# Designing a minibinder against a Mg chelatase-related C-terminal domain

A methionine near the target's C terminus offers a flexible, greasy side chain on a helical face otherwise rich in charge. The target is the Mg chelatase-related protein C-terminal domain-containing protein from Actinobacteria bacterium BACL15 MAG-120619-bin91, and the binder has 81 residues.

Target: MDRIDLRVQVEPVGRVDMARNELGESSQVIRERVIAARQVAEKRFAGMGWSLNSQIPARALRSTFQPERGAMNFLHDELDREHITARGLHKIIRTSWSFADLHGHSVPTMQDVQDAHAMRGKVEA

Starting binder: SSYLRIRVIFSPADANGEAAGYIMDTAYELVDDDDDDDDDDAVFTVNYNDDGSVTLEIIAPPARARPYLRLIRAVLGLSLN

This is the structural model for those sequences.
Amino acid sequence: MDRIDLRVQVEPVGRVDMARNELGESSQVIRERVIAARQVAEKRFAGMGWSLNSQIPARALRSTFQPERGAMNFLHDELDREHITARGLHKIIRTSWSFADLHGHSVPTMQDVQDAHAMRGKVEA
Amino acid sequence: SSYLRIRVIFSPADANGEAAGYIMDTAYELVDDDDDDDDDDAVFTVNYNDDGSVTLEIIAPPARARPYLRLIRAVLGLSLN
Repeated sequence: MDRIDLRVQVEPVGRVDMARNELGESSQVIRERVIAARQVAEKRFAGMGWSLNSQIPARALRSTFQPERGAMNFLHDELDREHITARGLHKIIRTSWSFADLHGHSVPTMQDVQDAHAMRGKVEA
Repeated sequence: SSYLRIRVIFSPADANGEAAGYIMDTAYELVDDDDDDDDDDAVFTVNYNDDGSVTLEIIAPPARARPYLRLIRAVLGLSLN
């Protein structure tokens, strides 16, 4: 096993589950992607008093930093159906900006929002 | 109840843990500490290993862990299946 640069393992606690991930990109390339994503966010927030997507204030989420229209309509429908709370809505928007920054989107797309929405999956069956 | 362990091991090229930190910063926003009951805790650990590699470990219930894989794949540049 020569020069394995990145490994991802997923397993049940107490046994092995083979969610193998063959090397795609090196840790260096991934690090550079993350740094670029952070720089995009820092530039977006220059002069506003915060620097991270997680720090976007609620008022800004309702105005300047909304995802694309269709994605916002989806989230408002989810709020109206009480599938999410207002706080949940804000957290989903903040998270969607992180996906957008990784993907090079200037505003979160429907896919970015859907990925973020899925990550809050706290539905009790 | 069952738990899944997700372990991502970065080579020393990520010595400052930039990628691991981005995953943690984003995942932390998803842990809603204002819910009535934080009964589905996700445990995040970052280890700076002696060989210079960085290990990010997430232990969480399956329903919580699987969405974190989505974030991890996005950071790693892997396609979602």

That methionine is Met119, and binder Leu30, Pro67, Tyr68 and Leu71 start out resting against it. An aspartate-rich loop follows the binder's first helix. All structures and outcomes here are computed predictions, with no experimental check.

Each candidate is compared with the baseline, the best design so far. Edited positions are always the binder's.

## Arginine in place of Ser2, lysine in place of Arg70

This variant is predicted to bind the target far worse. Ser2, in the N-terminal loop, has no steady contact, while Arg70 on the second helix forms a salt bridge with target Asp115. The candidate cannot be placed reliably, so contacts cannot say which edit hurts. The baseline stays.

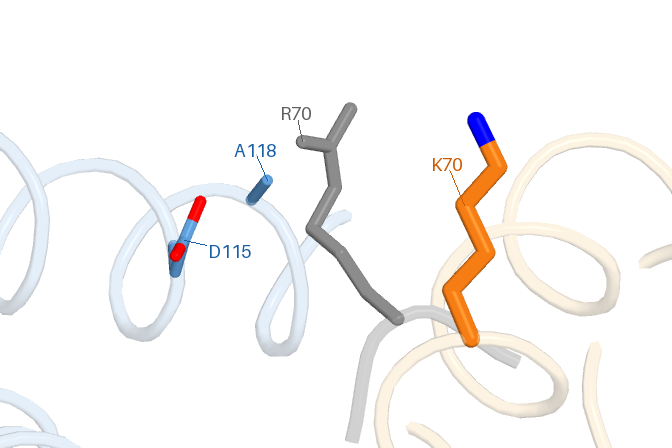
Lysine in place of Arg70, overlaid on the earlier pose near Asp115 and Ala118, with the old side chain gray, the new orange and target residues blue. Here and below, any dashes link polar atoms that lie close in one sampled model; the description keeps to bonds found in a majority of the models.

## Methionine in place of Leu30, lysine in place of Arg70

Should this pair be adopted, the target is expected to be held more tightly. Leu30, on the first helix, touches target Met119 and Arg120. The longer, more pliable methionine keeps both and reaches Lys91, Ile92 and Thr95, plausibly filling the space better. Lys70 preserves the bridge to target Asp115, which makes Arg2 the likelier problem in the previous candidate. Both edits enter the baseline.

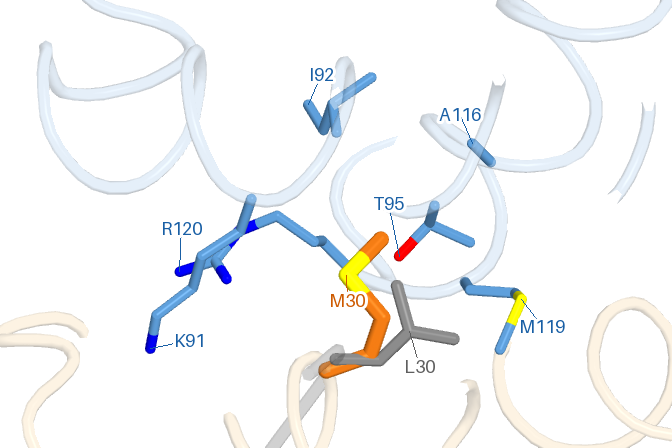
Methionine in place of Leu30, with target Lys91, Ile92, Thr95, Ala116, Met119 and Arg120.

## Glutamate in place of Asp37, arginine in place of Gly77

Introduce these two and what you get is a steep decline in predicted binding. Both loop residues are peripheral in the baseline: Asp37 grazes target Lys122, and Gly77 grazes Glu25 and Arg33. No trustworthy pose emerges. Losing glycine's backbone freedom just after the second helix may be costly, but that is a guess. Neither edit is kept.

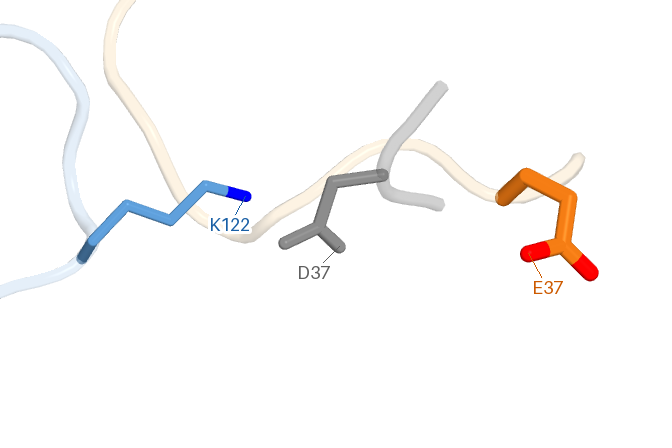
Glutamate in place of Asp37, overlaid on the earlier pose beside target Lys122.

## Aspartate in place of Glu29, valine in place of Asp38, proline in place of Ala63, glycine in place of Pro67

This variant is a keeper, predicted to bind far better. On the first helix, Glu29 only brushes target Lys91 and Arg94, whereas the shorter Asp29 makes a salt bridge and a backbone hydrogen bond with Lys91.

Loop position 38 stays out of contact, and position 63 still skims target Ala118. Gly67 gives up proline's packing against Ala118 and Met119. Proline generally suits the start of a helix better than its interior, so the second helix may benefit too. No edit can take sole credit, and all four carry forward.

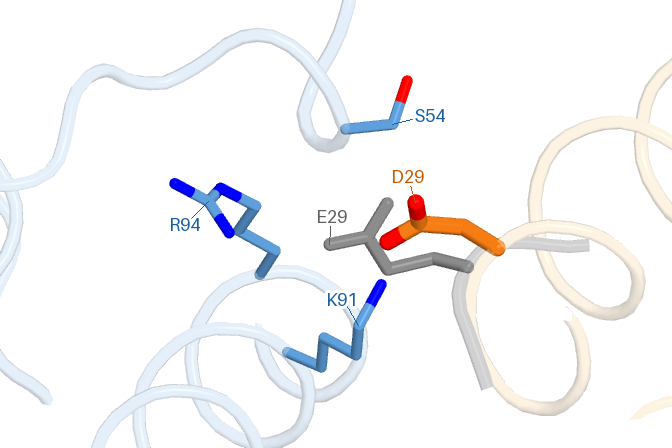
Aspartate in place of Glu29, with target Ser54, Lys91 and Arg94.

## Arginine in place of Gly21, phenylalanine in place of Asp36

As far as predicted binding goes, this pair is neutral. Position 21 on the first helix hardly meets target Arg38 with either residue. In the acidic loop, Phe36 lies against target Arg120, where Asp36 only grazed Thr85. Aromatic rings suit arginine, but binder Tyr22 also loses target Ser98, and the changes may cancel. The baseline stands.

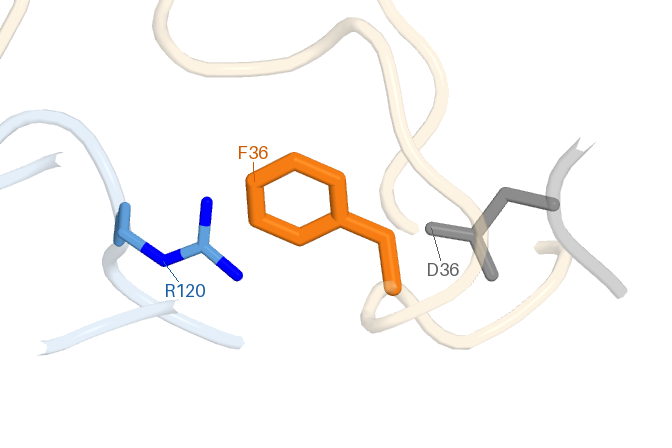
Phenylalanine in place of Asp36 near target Arg120, with the old binder overlaid on the new pose.

## Histidine in place of Tyr22, valine in place of Leu71, lysine in place of Arg73, phenylalanine in place of Leu80

The binder bearing these edits is predicted to engage the target far less tightly than the baseline does. Tyr22 on the first helix covers target Val34, Ala37, Arg38, Ser98 and Leu102, and Leu71 on the second sits against Phe99 and Met119. Arg73 and Leu80 make little or no contact. With no dependable pose, I can only infer that shrinking two well-packed side chains leaves hydrophobic surface uncovered. The candidate is discarded.

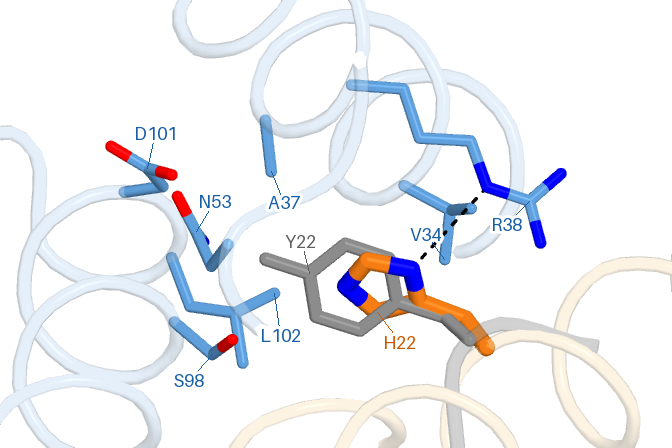
Histidine in place of Tyr22, with target residues including Val34, Arg38, Ser98 and Leu102.

## Methionine in place of Tyr3, phenylalanine in place of Leu71

This variant binds the target better in the prediction. Near the N terminus, Met3 keeps tyrosine's packing and backbone hydrogen bond with target Val13. Phe71 retains target Phe99 and Met119 and extends to Ser98 and Leu102. A broader ring covering this mostly hydrophobic patch is the likelier explanation, though it is not tested alone. Both edits join the baseline.

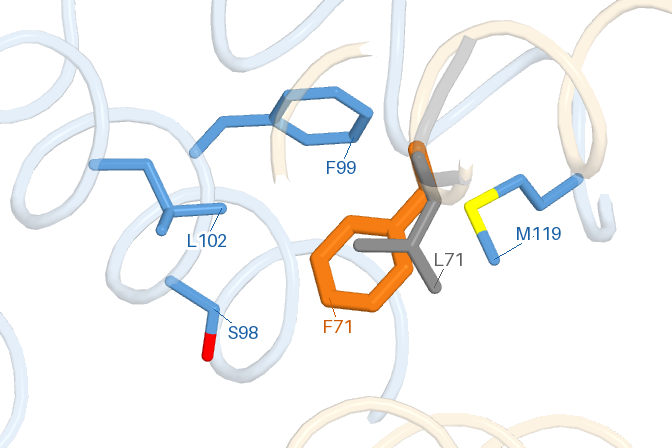
Phenylalanine in place of Leu71, with target Ser98, Phe99, Leu102 and Met119.

## Phenylalanine in place of Arg7, histidine in place of Ser11, threonine in place of Asp37, tryptophan in place of Asp39

Should these be adopted, the modelled target will be held more weakly. The baseline's first strand pairs with a target strand: binder Arg7 bonds backbone to backbone with Gln9, and Ser11, just past the strand, does so with Asp5. Both bonds vanish, as do neighbouring ones and Arg7's salt bridge to target Glu11.

In the loop, Thr37 loses aspartate's bridge to target Arg120. Trp39 gains packing on His83, Ile84 and Lys122, apparently too little to compensate. Nothing carries forward.

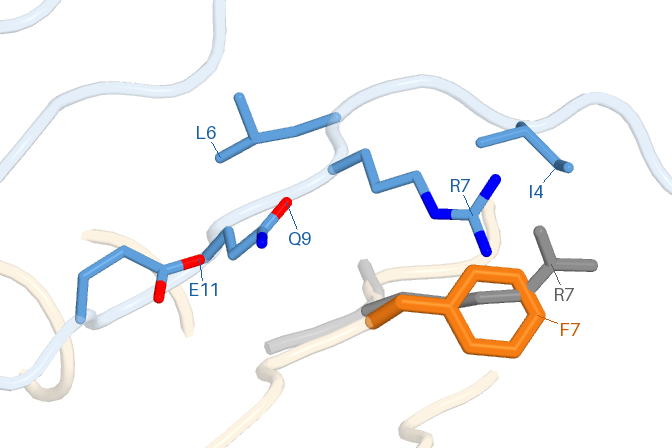
Phenylalanine in place of Arg7, with target Ile4, Leu6, Arg7, Gln9 and Glu11.

## Glutamate in place of Leu4, glutamine in place of Val75

Make these edits and you get a large drop in predicted binding. Leu4, on the first strand, lightly touches target Val10 through Val13. Val75, on the second helix, has a backbone hydrogen bond to target Arg33. The candidate finds no convincing pose. Both edits make a greasy residue polar, which might disturb the binder's own packing. The baseline is unchanged.

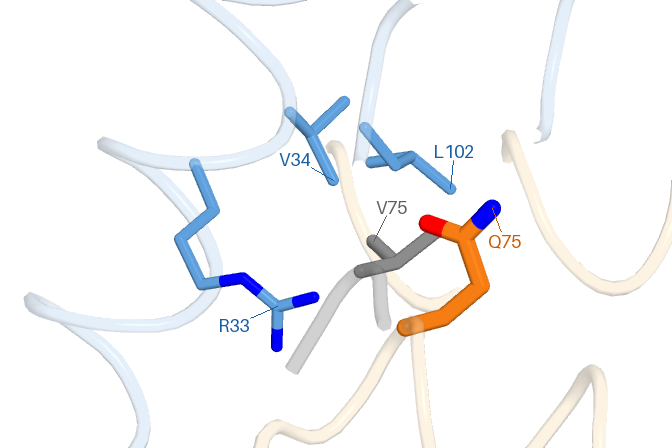
Glutamine in place of Val75, with target Arg33, Val34 and Leu102.

## Tyrosine in place of Asn16, valine in place of Thr26

This variant brings no predicted gain and no loss. Loop position 16 has no lasting contact either way. On the first helix, valine matches threonine's branched shape and still rests on target Thr95, suggesting that the hydroxyl is dispensable. Neither edit is adopted.

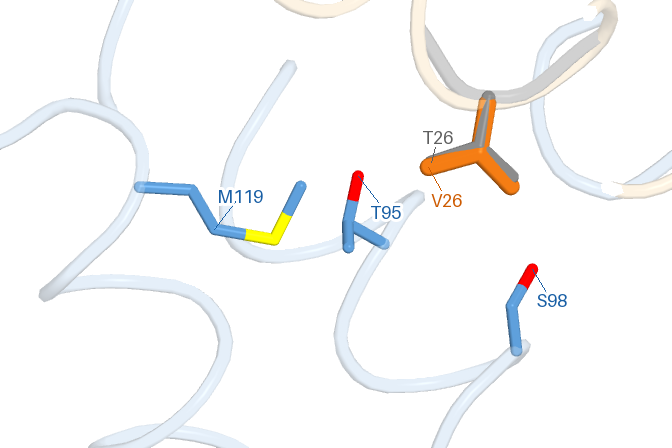
Valine in place of Thr26, with target Thr95, Ser98 and Met119.

## Phenylalanine in place of Met30, histidine in place of Ser79

For predicted binding, this pair is strongly detrimental. Position 79, in the tail, stays off the target. Phe30 keeps methionine's packing partners but loses the backbone hydrogen bond to target Arg120. Binder Asp32 also loses its bridge to Lys91, and binder Arg64 its packing on Met119 and Arg120. A rigid ring may push these neighbours out of position. Met30 and Ser79 stay.

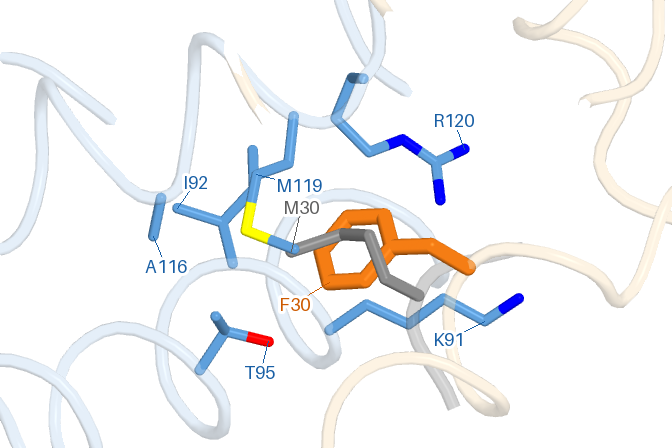
Phenylalanine in place of Met30, with target Lys91, Ile92, Thr95, Ala116, Met119 and Arg120.

## Proline in place of Arg5, phenylalanine in place of Met30, leucine in place of Asp36, leucine in place of Asn81

With these edits, the binder is expected to engage the target much less tightly than the baseline does. Proline has no amide hydrogen for strand pairing, and Pro5 loses arginine's backbone bond and salt bridge to target Glu11, touching Arg3 instead. Binder Arg7 comes unpaired too. Phe30 adds target Ile92 but again lacks the bond to Arg120, while the two loop leucines touch little or nothing. Either Pro5 or Phe30 could explain the loss, and all four are dropped.

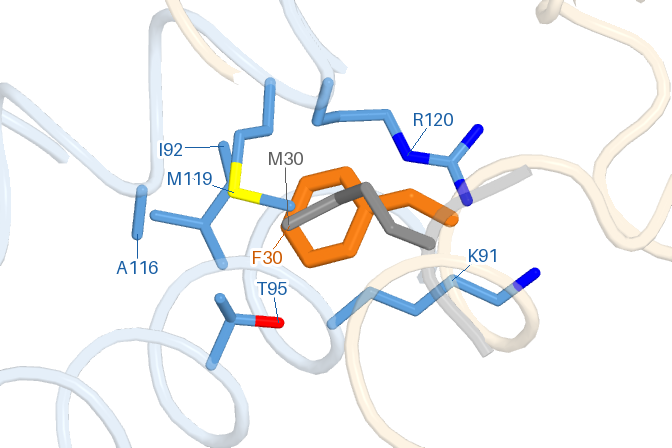
Phenylalanine in place of Met30, among target residues including Ile92, Met119 and Arg120.

## Phenylalanine in place of Tyr22, tyrosine in place of Gly67

This variant is predicted to bind much worse. Phe22 keeps all of tyrosine's packing partners, and Tyr67 presses on target Ala118 and Met119, which glycine only skims. The contacts do not explain so large a loss. Bulk at 67 may shift the second helix, since binder Ala74 leaves target Phe99, but the missing hydroxyl at 22 could also matter. The baseline holds.

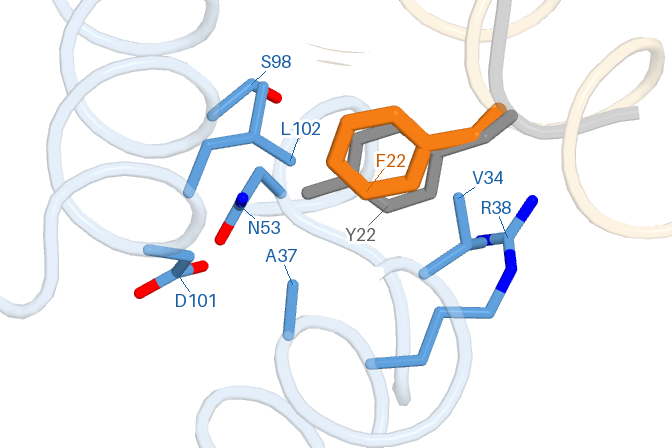
Phenylalanine in place of Tyr22, with target residues including Val34, Arg38, Ser98 and Leu102.

## Arginine in place of Glu18, leucine in place of Tyr22, valine in place of Ile59, serine in place of Leu78

Should this set be adopted, the target is predicted to be held about equally tightly. On the first helix, Arg18 keeps target Val34 and Ile35 but loses the bridge to Arg38, and Leu22 retains only Leu102. Position 59, on the third strand, still grazes target Val13, while Ser78 in the tail gives up Val8 and Glu22.

New contacts from binder Asp29 and Asp34 to target Lys91, and from Met30 to Ile92, may offset these losses. An aromatic at 22 thus looks optional, at least in this combination. The baseline is retained.

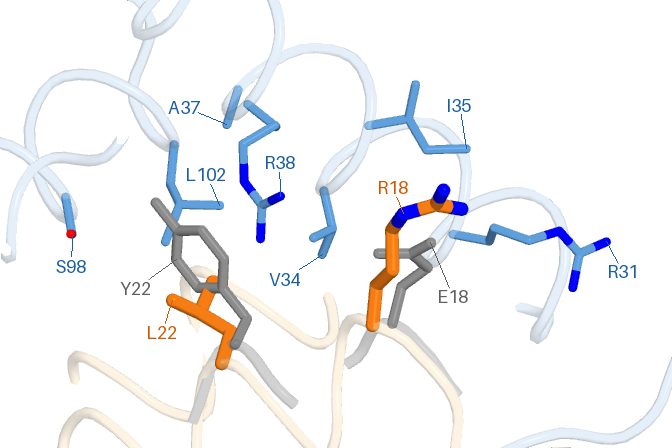
Leucine in place of Tyr22 and arginine in place of Glu18, with target residues including Val34, Ile35, Arg38 and Leu102.

## Serine in place of Asp29, isoleucine in place of Tyr68, leucine in place of Phe71, phenylalanine in place of Leu76

Introduce these and the result is a sharp decline in predicted binding. Ser29 loses aspartate's backbone bond to target Lys91 and its baseline salt bridge with Arg94. On the second helix, Ile68 scarcely reaches target Met119, and Leu71 gives up Ser98 and Leu102. Phe76 meets target Leu6 and Ile30 just as leucine does. The weakened contacts probably share the blame, and the candidate is set aside.

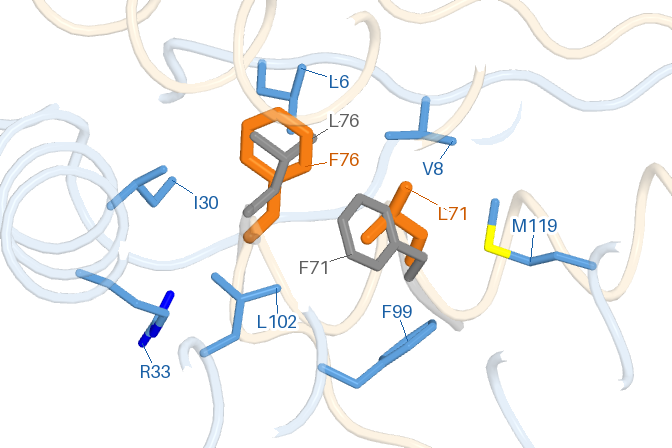
Phenylalanine in place of Leu76 and leucine in place of Phe71, with target residues including Leu6, Ile30, Phe99 and Met119.

## Tryptophan in place of Arg5, lysine in place of Leu76

This variant is one to drop, as it is predicted to bind far worse. Tryptophan cannot reproduce Arg5's salt bridge to target Glu11, and lysine puts a charge where Leu76 meets the hydrophobic Leu6 and Ile30. Either could be responsible, and there is no reliable pose to separate them.

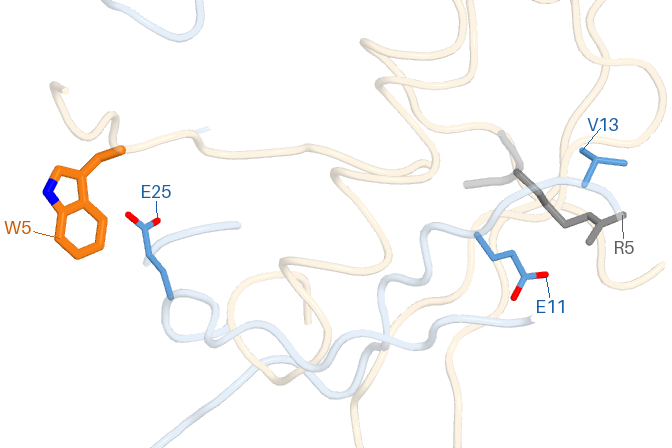
Tryptophan in place of Arg5, overlaid on the earlier pose near target Glu11, Val13 and Glu25.

## What this target wants from a binder

The best design carries Met3, Asp29, Met30, Val38, Pro63, Gly67, Lys70 and Phe71. It has a confidently modelled interface and is predicted to bind far better than the start.

Final binder: SSMLRIRVIFSPADANGEAAGYIMDTAYDMVDDDDDDVDDDAVFTVNYNDDGSVTLEIIAPPPRARGYLKFIRAVLGLSLN

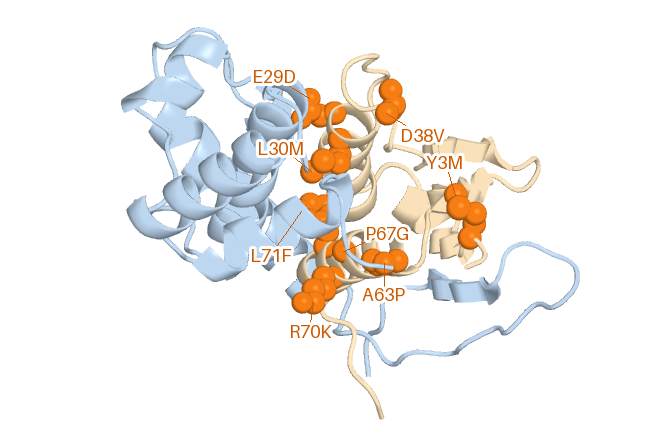
The final complex, with the target pale blue, the binder pale orange and side chains that differ from the start as orange spheres.

The edits all come in groups, so individual preferences are inferences. The predictions favor flexible methionine at binder position 30, between target Lys91, Thr95 and Met119, and phenylalanine at 71, over Phe99, Leu102 and Met119. Binder Tyr68 and Leu76 extend that hydrophobic cover, and position 67 does best as glycine among the residues tried. Tyr22 packs broadly, though leucine is tolerated in one combination.

They also favor intact backbone pairing from binder residues 3 to 11, with Arg5 and Arg7 facing target Glu11. Binder Asp29 and the acidic loop complement target Arg87, Lys91, Arg94 and Arg120, while a positive residue at 70 meets Asp115.

The predictions argue against proline or bulky aromatics in place of the strand's arginines, a ring at 30, and polar replacements for Leu4, Val75 or Leu76. Extra loop packing brings no predicted gain in these candidates.